The target was a GIY-YIG nuclease family protein from Eubacteriales: MAYYTYIIRCEDDSLYTGITTDLTRRFAEHEGKGSKGAKYTASRRPIRFEAAWELPDRAHASKLEYRLKTLAKSDKELLIRGETPADLGLLPYTRIHIK

The starting binder was a nanobody, numbered sequentially along its chain: EVQLLESGGGEVQPGGSLRLSCAASGFTLSSYAMDWYRQAPGKQREWVSVILRTGQALYAESVKGRFTISRDNAKNTLYLQMSSLRAEDTAVYYCARIDPDEPGSGSDSWGQGTLVTVKP

Here is the predicted structure of the unmutated complex.
Amino acid sequence: MAYYTYIIRCEDDSLYTGITTDLTRRFAEHEGKGSKGAKYTASRRPIRFEAAWELPDRAHASKLEYRLKTLAKSDKELLIRGETPADLGLLPYTRIHIK
Amino acid sequence: EVQLLESGGGEVQPGGSLRLSCAASGFTLSSYAMDWYRQAPGKQREWVSVILRTGQALYAESVKGRFTISRDNAKNTLYLQMSSLRAEDTAVYYCARIDPDEPGSGSDSWGQGTLVTVKP
Repeated sequence: MAYYTYIIRCEDDSLYTGITTDLTRRFAEHEGKGSKGAKYTASRRPIRFEAAWELPDRAHASKLEYRLKTLAKSDKELLIRGETPADLGLLPYTRIHIK
Repeated sequence: EVQLLESGGGEVQPGGSLRLSCAASGFTLSSYAMDWYRQAPGKQREWVSVILRTGQALYAESVKGRFTISRDNAKNTLYLQMSSLRAEDTAVYYCARIDPDEPGSGSDSWGQGTLVTVKP
């Protein structure tokens, strides 16, 4: 079972970070009006994934999610462009390719 | 009735190319996120790629730079262009429509699959 940590861009240019086992289903949940999404994206329409990483288990995915949530937006923008801060490069992730 | 029909599989040499098609009927393809999955003999089903409703495409690491997902909304057809094929790509390929409003994968729609064989 694969675990993912992801960053999505919302229509107000904000970023939301989460984890999931299914990127396709999770994005659809964020788009929906139901309770399956997140409070943050319920009032801020998601428009695209900006980055995603595969991790070997939920614990590693949660660690990356926590570290991403503590970063300033400017540092998250660098991660989106593929520039990894040194301390995050120690996690055993594989980057998902977004086109 | 919702139907997905994969085609375009076949036998190919390493380094070769194939384009898979998934013809959709009974729904508008562009209203859903659409996945490609594959399953090699004796292995679990593996996610390959998605095209989201917005047109954004995501790819598993194992196929990066070699596969391209796309759709033609006028033909209601999903595609997977495969290039630089390797023996490890040998599998039955399935397209899927994922319904996030239903519990579990039982409400998802799947095609019958198309076999891709890359000779060793």

All structures and effects on binding were predicted by computation, and none was measured.

The first mutant, Q56G+A57L, altered the binder's CDR2. Q56 had rested against target R48, F49 and I98 and hydrogen-bonded to the F49 backbone, while A57 had shared a backbone hydrogen bond with target K99. The mutant ranked far worse than the starting sequence. It could not be placed reliably on the target. Removal of the glutamine side chain was a plausible cause, although this comparison did not separate the substitutions.

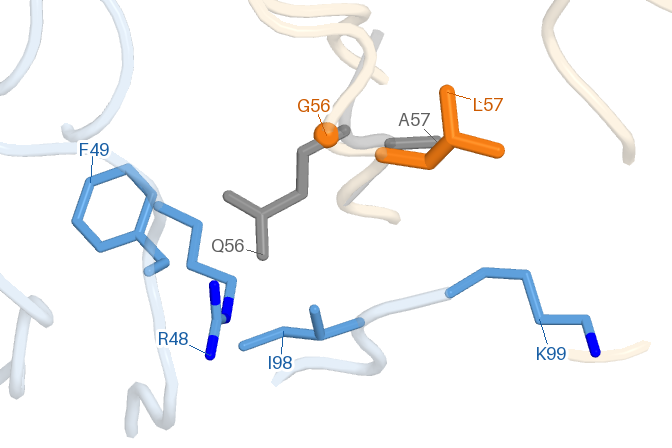
Q56G+A57L laid onto the parent's pose near target R48, F49, I98 and K99, with old side chains gray, new ones orange and target residues blue. Throughout, dashed lines are the polar contacts of just the one model drawn; the discussion ignores those that don't recur across predictions.

R53H+L58T also changed CDR2, where R53 had formed a salt bridge with target E31, close to target R45, and L58 had touched target F49 and I96. The pair was predicted to weaken binding greatly. No dependable complex emerged. Histidine is mostly uncharged and threonine offers less nonpolar surface than leucine, so either could have been responsible.

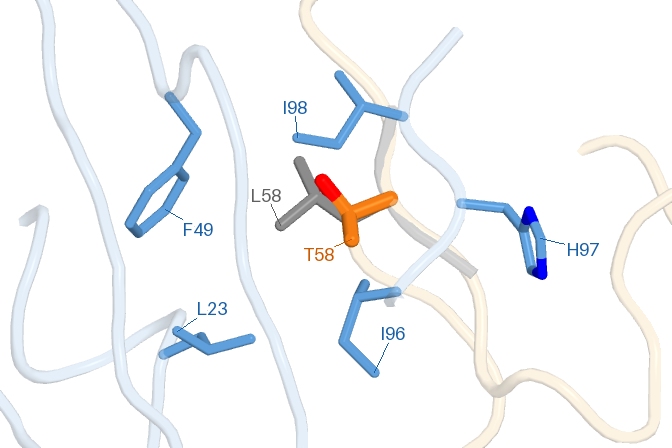
L58T superimposed on the parent's pose, with target L23, F49, I96, H97 and I98.

D35N replaced a CDR1 aspartate that had lain against target T24 and hydrogen-bonded to it. The predicted effect was strongly negative, and the binding orientation became uncertain. Because asparagine is nearly the same size, the likely loss was the carboxylate's strength as a hydrogen-bond acceptor.

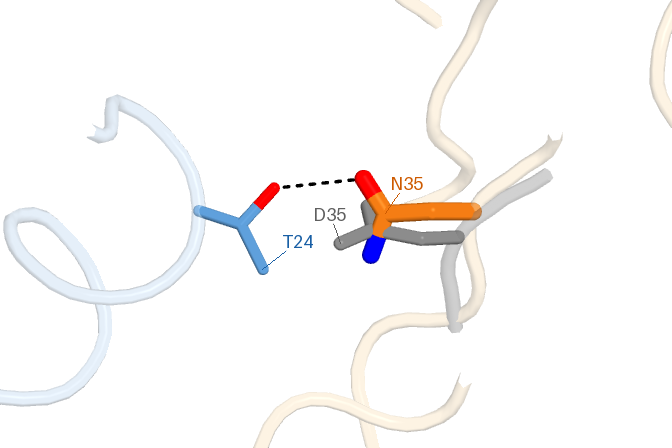
D35N beside target T24.

In CDR3, P100L exchanged a proline that had contacted target A28 and, through its backbone, target K36. The substitution was predicted to be neutral and was not retained. Leucine reached target R25, A28 and E29, but the K36 hydrogen bond disappeared, as did one from the binder's D99 backbone to R25. Gains and losses may have cancelled.

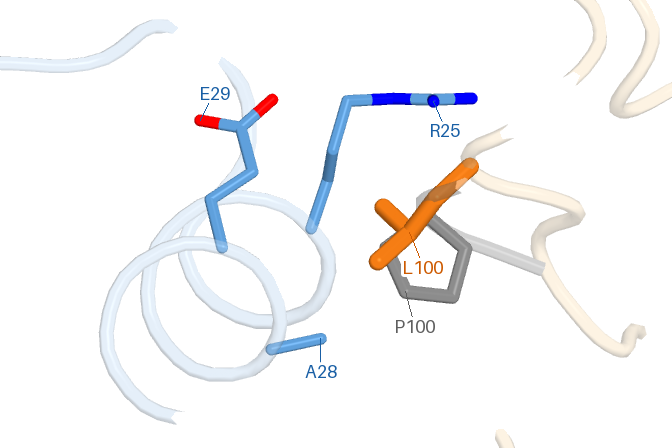
P100L with target R25, A28 and E29.

A57L was next made alone, at the alanine whose backbone had paired with target K99. This mutant ranked far better and became the parent sequence. Leucine preserved the hydrogen bond and added packing against K99, whose long aliphatic stem can suit a nonpolar neighbor. That contact may have outweighed the loss of the bond between binder D99 and target R25. The result also implicated Q56G in the first mutant's decline.

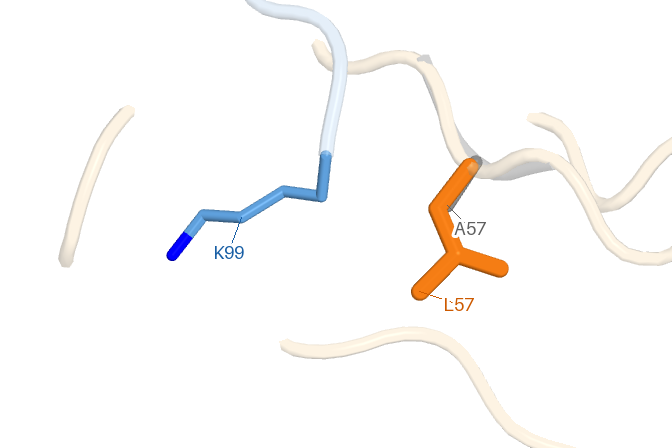
A57L beside target K99.

S107P changed a CDR3 serine that had made no persistent contact with the target. It ranked far lower than the new parent sequence, and no well-defined complex was obtained. Lost contacts could not explain this, but proline's restricted backbone might have disturbed the loop in this sequence.

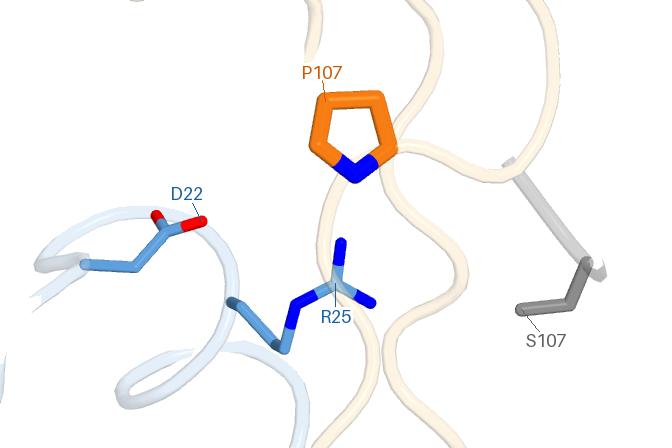
S107P laid onto the parent's pose near target D22 and R25.

E102S replaced another CDR3 residue without a steady partner on the target. It was predicted to be beneficial and was carried forward with A57L. The serine only grazed target R25 and K36, while the backbone of binder G104 gained a hydrogen bond to R25. The benefit may therefore have come indirectly, through an adjustment of the loop.

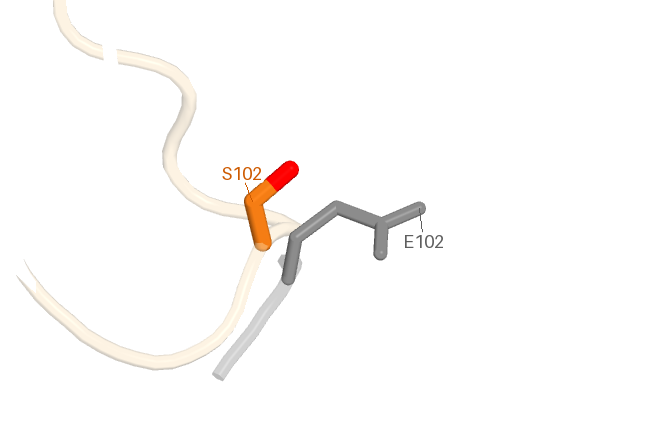
E102S, with no target residue near enough to be drawn.

Y59F+D108N combined changes in CDR2 and CDR3. Y59 had paired its backbone with that of target H97 and leaned on target K99, and D108 had formed a salt bridge with target R25. The ranking was essentially unchanged, so the parent sequence stood. Phenylalanine kept the tyrosine's interactions, whereas N108 made no lasting contact. Apparently neither the hydroxyl nor this salt bridge was essential, although opposing effects could not be excluded.

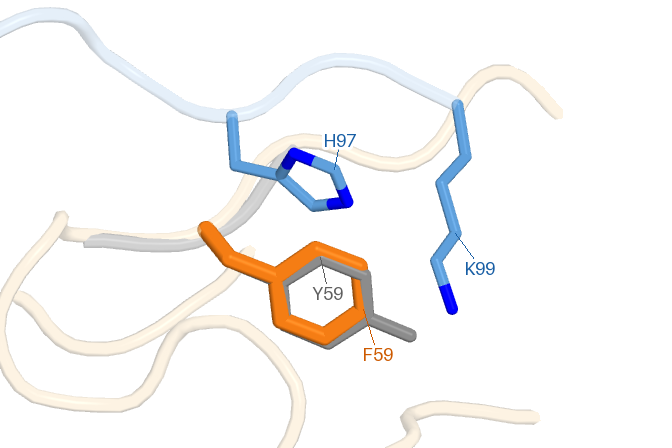
Y59F with target H97 and K99.

L57I revisited the leucine whose only steady contact, in the current parent sequence, was its backbone hydrogen bond to target K99. The predicted effect was negligible, and leucine stayed. Isoleucine held that bond and lay against K99, suggesting that either bulky aliphatic side chain could serve.

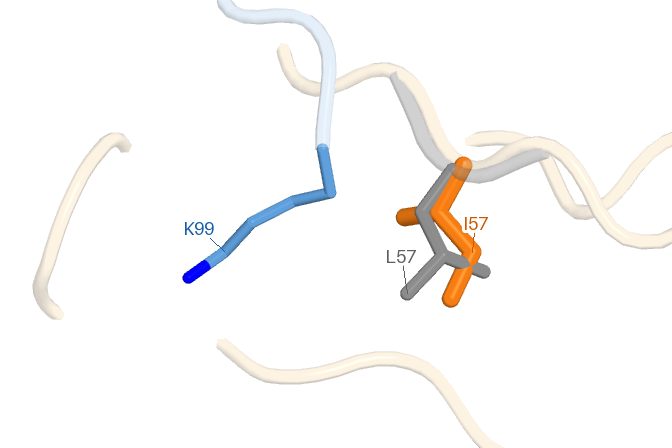
L57I beside target K99.

Q56I replaced the glutamine that had sat among target R48, F49 and I98 and bonded to the F49 backbone. It was predicted to be highly deleterious. The mutant had no reliable placement on the target. Isoleucine branches close to the backbone and lacks an amide, so it probably could supply neither glutamine's reach nor its hydrogen bond.

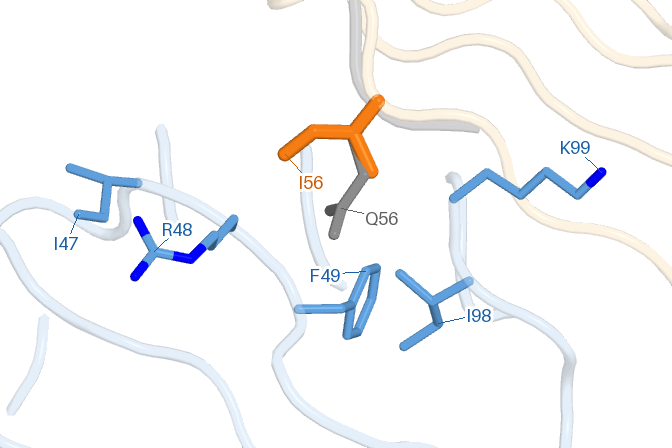
Q56I superimposed on the parent's pose, with target I47, R48, F49, I98 and K99.

I98T+S107P altered both flanks of CDR3. Binder I98 had contacted target T24 and R25, while S107 had no regular partner. The mutant ranked higher, and both substitutions joined A57L+E102S in the parent sequence. T98 kept only the T24 contact, and P107 brushed target D22. Binder P103 settled against target R25 and A28, binder L52 reached T24, and binder D35 no longer lay near the like charge of D22. Binder P100 lost A28, and binder G104 lost its bond to R25.

A rearranged loop seemed the likely explanation. Since S107P had ranked far lower before either I98T or E102S was present, its effect appeared to depend on context, and neither member of the pair could be credited alone.

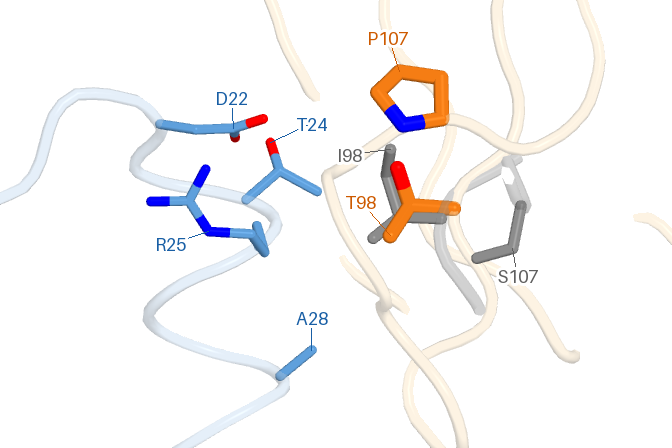
I98T+S107P with target D22, T24, R25 and A28.

Q56Y put an aromatic ring in place of the glutamine adjoining target R48, F49 and I98. Predicted binding weakened sharply, and no trustworthy arrangement of the chains was found. Tyrosine was presumably unable to reproduce the hydrogen bond to the F49 backbone, a shortcoming it would share with glycine and isoleucine.

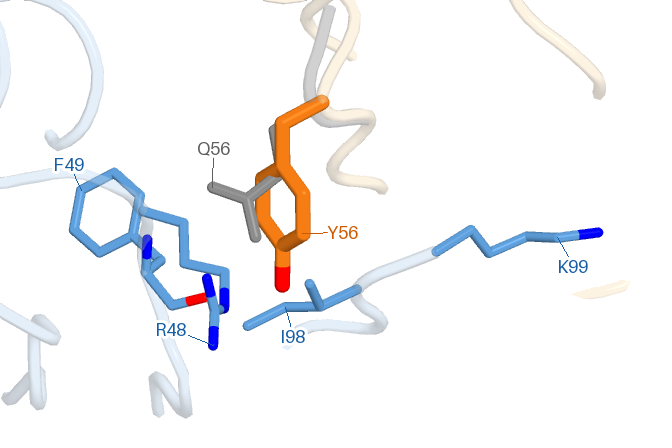
Q56Y laid onto the parent's pose near target R48, F49, I98 and K99.

D35I introduced a nonpolar side chain where aspartate had hydrogen-bonded to target T24. The mutant ranked far worse. Isoleucine still touched T24 but could not form the bond, and binder P103 lost its contacts with target R25, A28 and E29. New interactions, from binder W47 to target Y4 and from binder T98 and D99 to R25, did not compensate. Together with D35N, this suggested a specific need for the carboxylate.

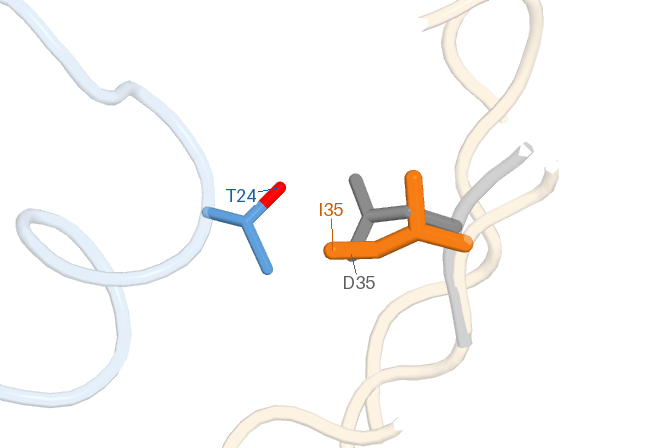
D35I beside target T24.

L52Y enlarged a CDR2 residue that had nestled against target T24, F27 and F49. The predicted effect was large and negative. Tyrosine touched the same residues, so the contacts alone did not explain the result. A larger, more rigid side chain with a polar tip may have fitted this mostly hydrophobic patch less well.

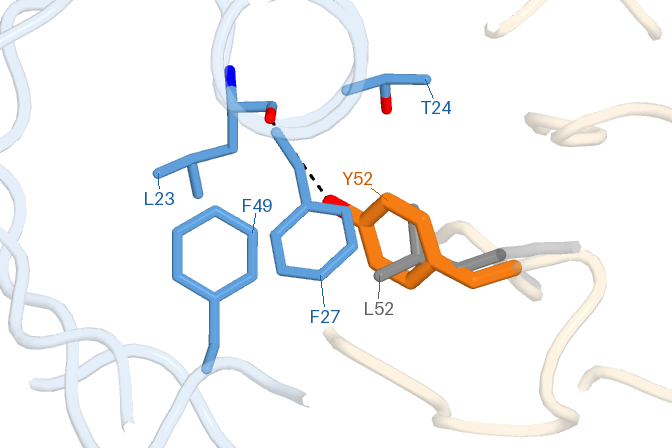
L52Y with target L23, T24, F27 and F49.

L52G+S105N changed the same leucine together with a CDR3 serine that had made glancing contact with target D22 and R25. This combination ranked much lower and yielded no credible binding geometry. Glycine would have left the patch around target F27 and F49 uncovered, although a contribution from S105N remained possible.

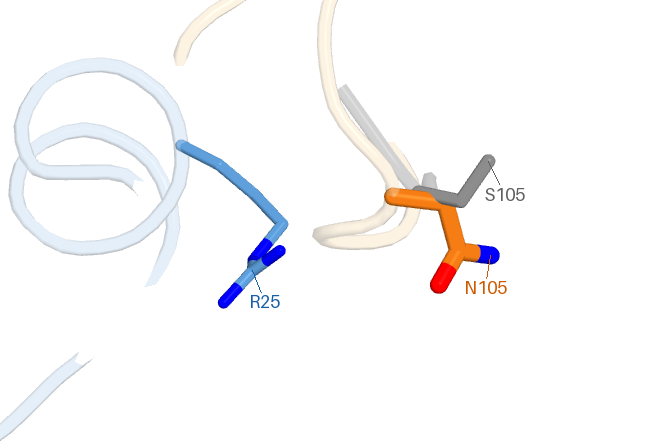
S105N superimposed on the parent's pose near target R25.

P103L replaced the CDR3 proline that had lain along target R25, A28 and E29. It was predicted to weaken binding, though less severely than the changes involving L52. Leucine made no sustained contact. Instead, binder T98 and S102 engaged R25, and binder P100 returned to A28. The proline ring probably both shaped the loop and provided a compact surface against the target helix.

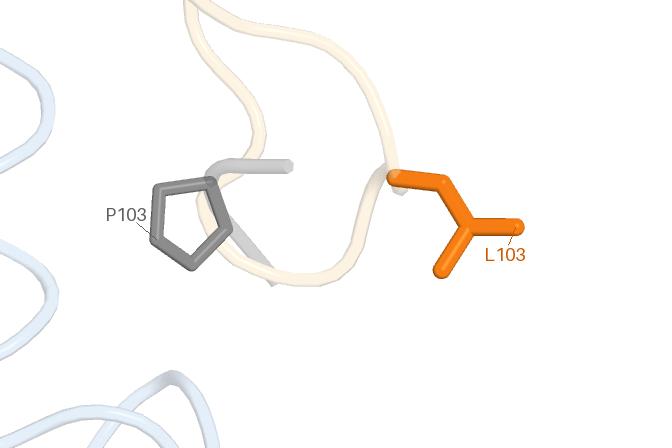
P103L with the parent binder laid onto the mutant's pose and no target residue close enough to be drawn.

L52I+R53K exchanged neighboring CDR2 residues for chemically similar ones. L52 had contacted target T24, F27 and F49, and R53 had paired with target E31. The mutant was predicted to be strongly deleterious, and its position on the target was unresolved. Hydrophobicity and charge were conserved, which pointed to a requirement for leucine's shape, arginine's reach and bonding geometry, or both.

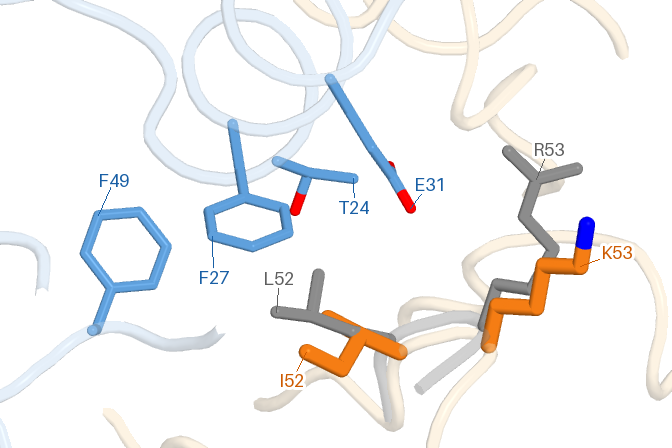
L52I+R53K laid onto the parent's pose, with target T24, F27, E31 and F49.

G106A added a methyl group to a CDR3 residue that had only skimmed target D22 and R25. It ranked far below the parent sequence, without a dependable model of the complex. Such light contacts hardly accounted for the drop. The loop may have needed a backbone conformation favored by glycine, or lacked room for a side chain.

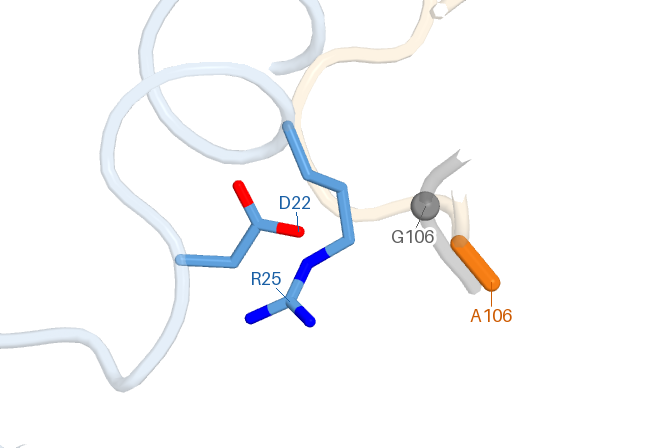
G106A superimposed on the parent's pose near target D22 and R25.

The best design overall, A57L+I98T+E102S+S107P, ranked far better than the starting nanobody and had a confidently predicted interface: EVQLLESGGGEVQPGGSLRLSCAASGFTLSSYAMDWYRQAPGKQREWVSVILRTGQLLYAESVKGRFTISRDNAKNTLYLQMSSLRAEDTAVYYCARTDPDSPGSGPDSWGQGTLVTVKP

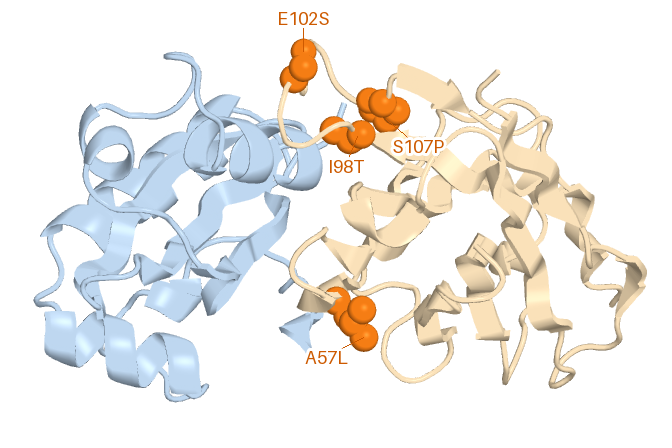
The whole final complex, with the target pale blue, the binder pale orange and the side chains that differed from the start as orange spheres.

Taken together, the predictions favored a binder anchored through CDR2. The backbone at binder positions 57 and 59 paired with the target strand at K99 and H97. Position 57 favored a bulky aliphatic residue, leucine or isoleucine, and position 59 appeared to accept tyrosine or phenylalanine. Leucines at 52 and 58 covered the hydrophobic surface formed by target F27, F49, I96 and I98. The preferred polar residues were aspartate at 35 for target T24, glutamine at 56 for the target F49 backbone, and arginine at 53 for target E31, although the evidence for positions 53 and 58 came only from double mutants.

In CDR3, the predictions favored a loop that laid P103 against the target helix at R25, A28 and E29, with serine at 102, glycine at 106, and T98 together with P107. Leucine at 100 and loss of the salt bridge at 108 were tolerated in the sequences where they were tried. The predictions argued against replacing binder D35 or Q56, changing the size or shape of L52, removing P103 or G106, and introducing P107 without regard to the rest of the loop.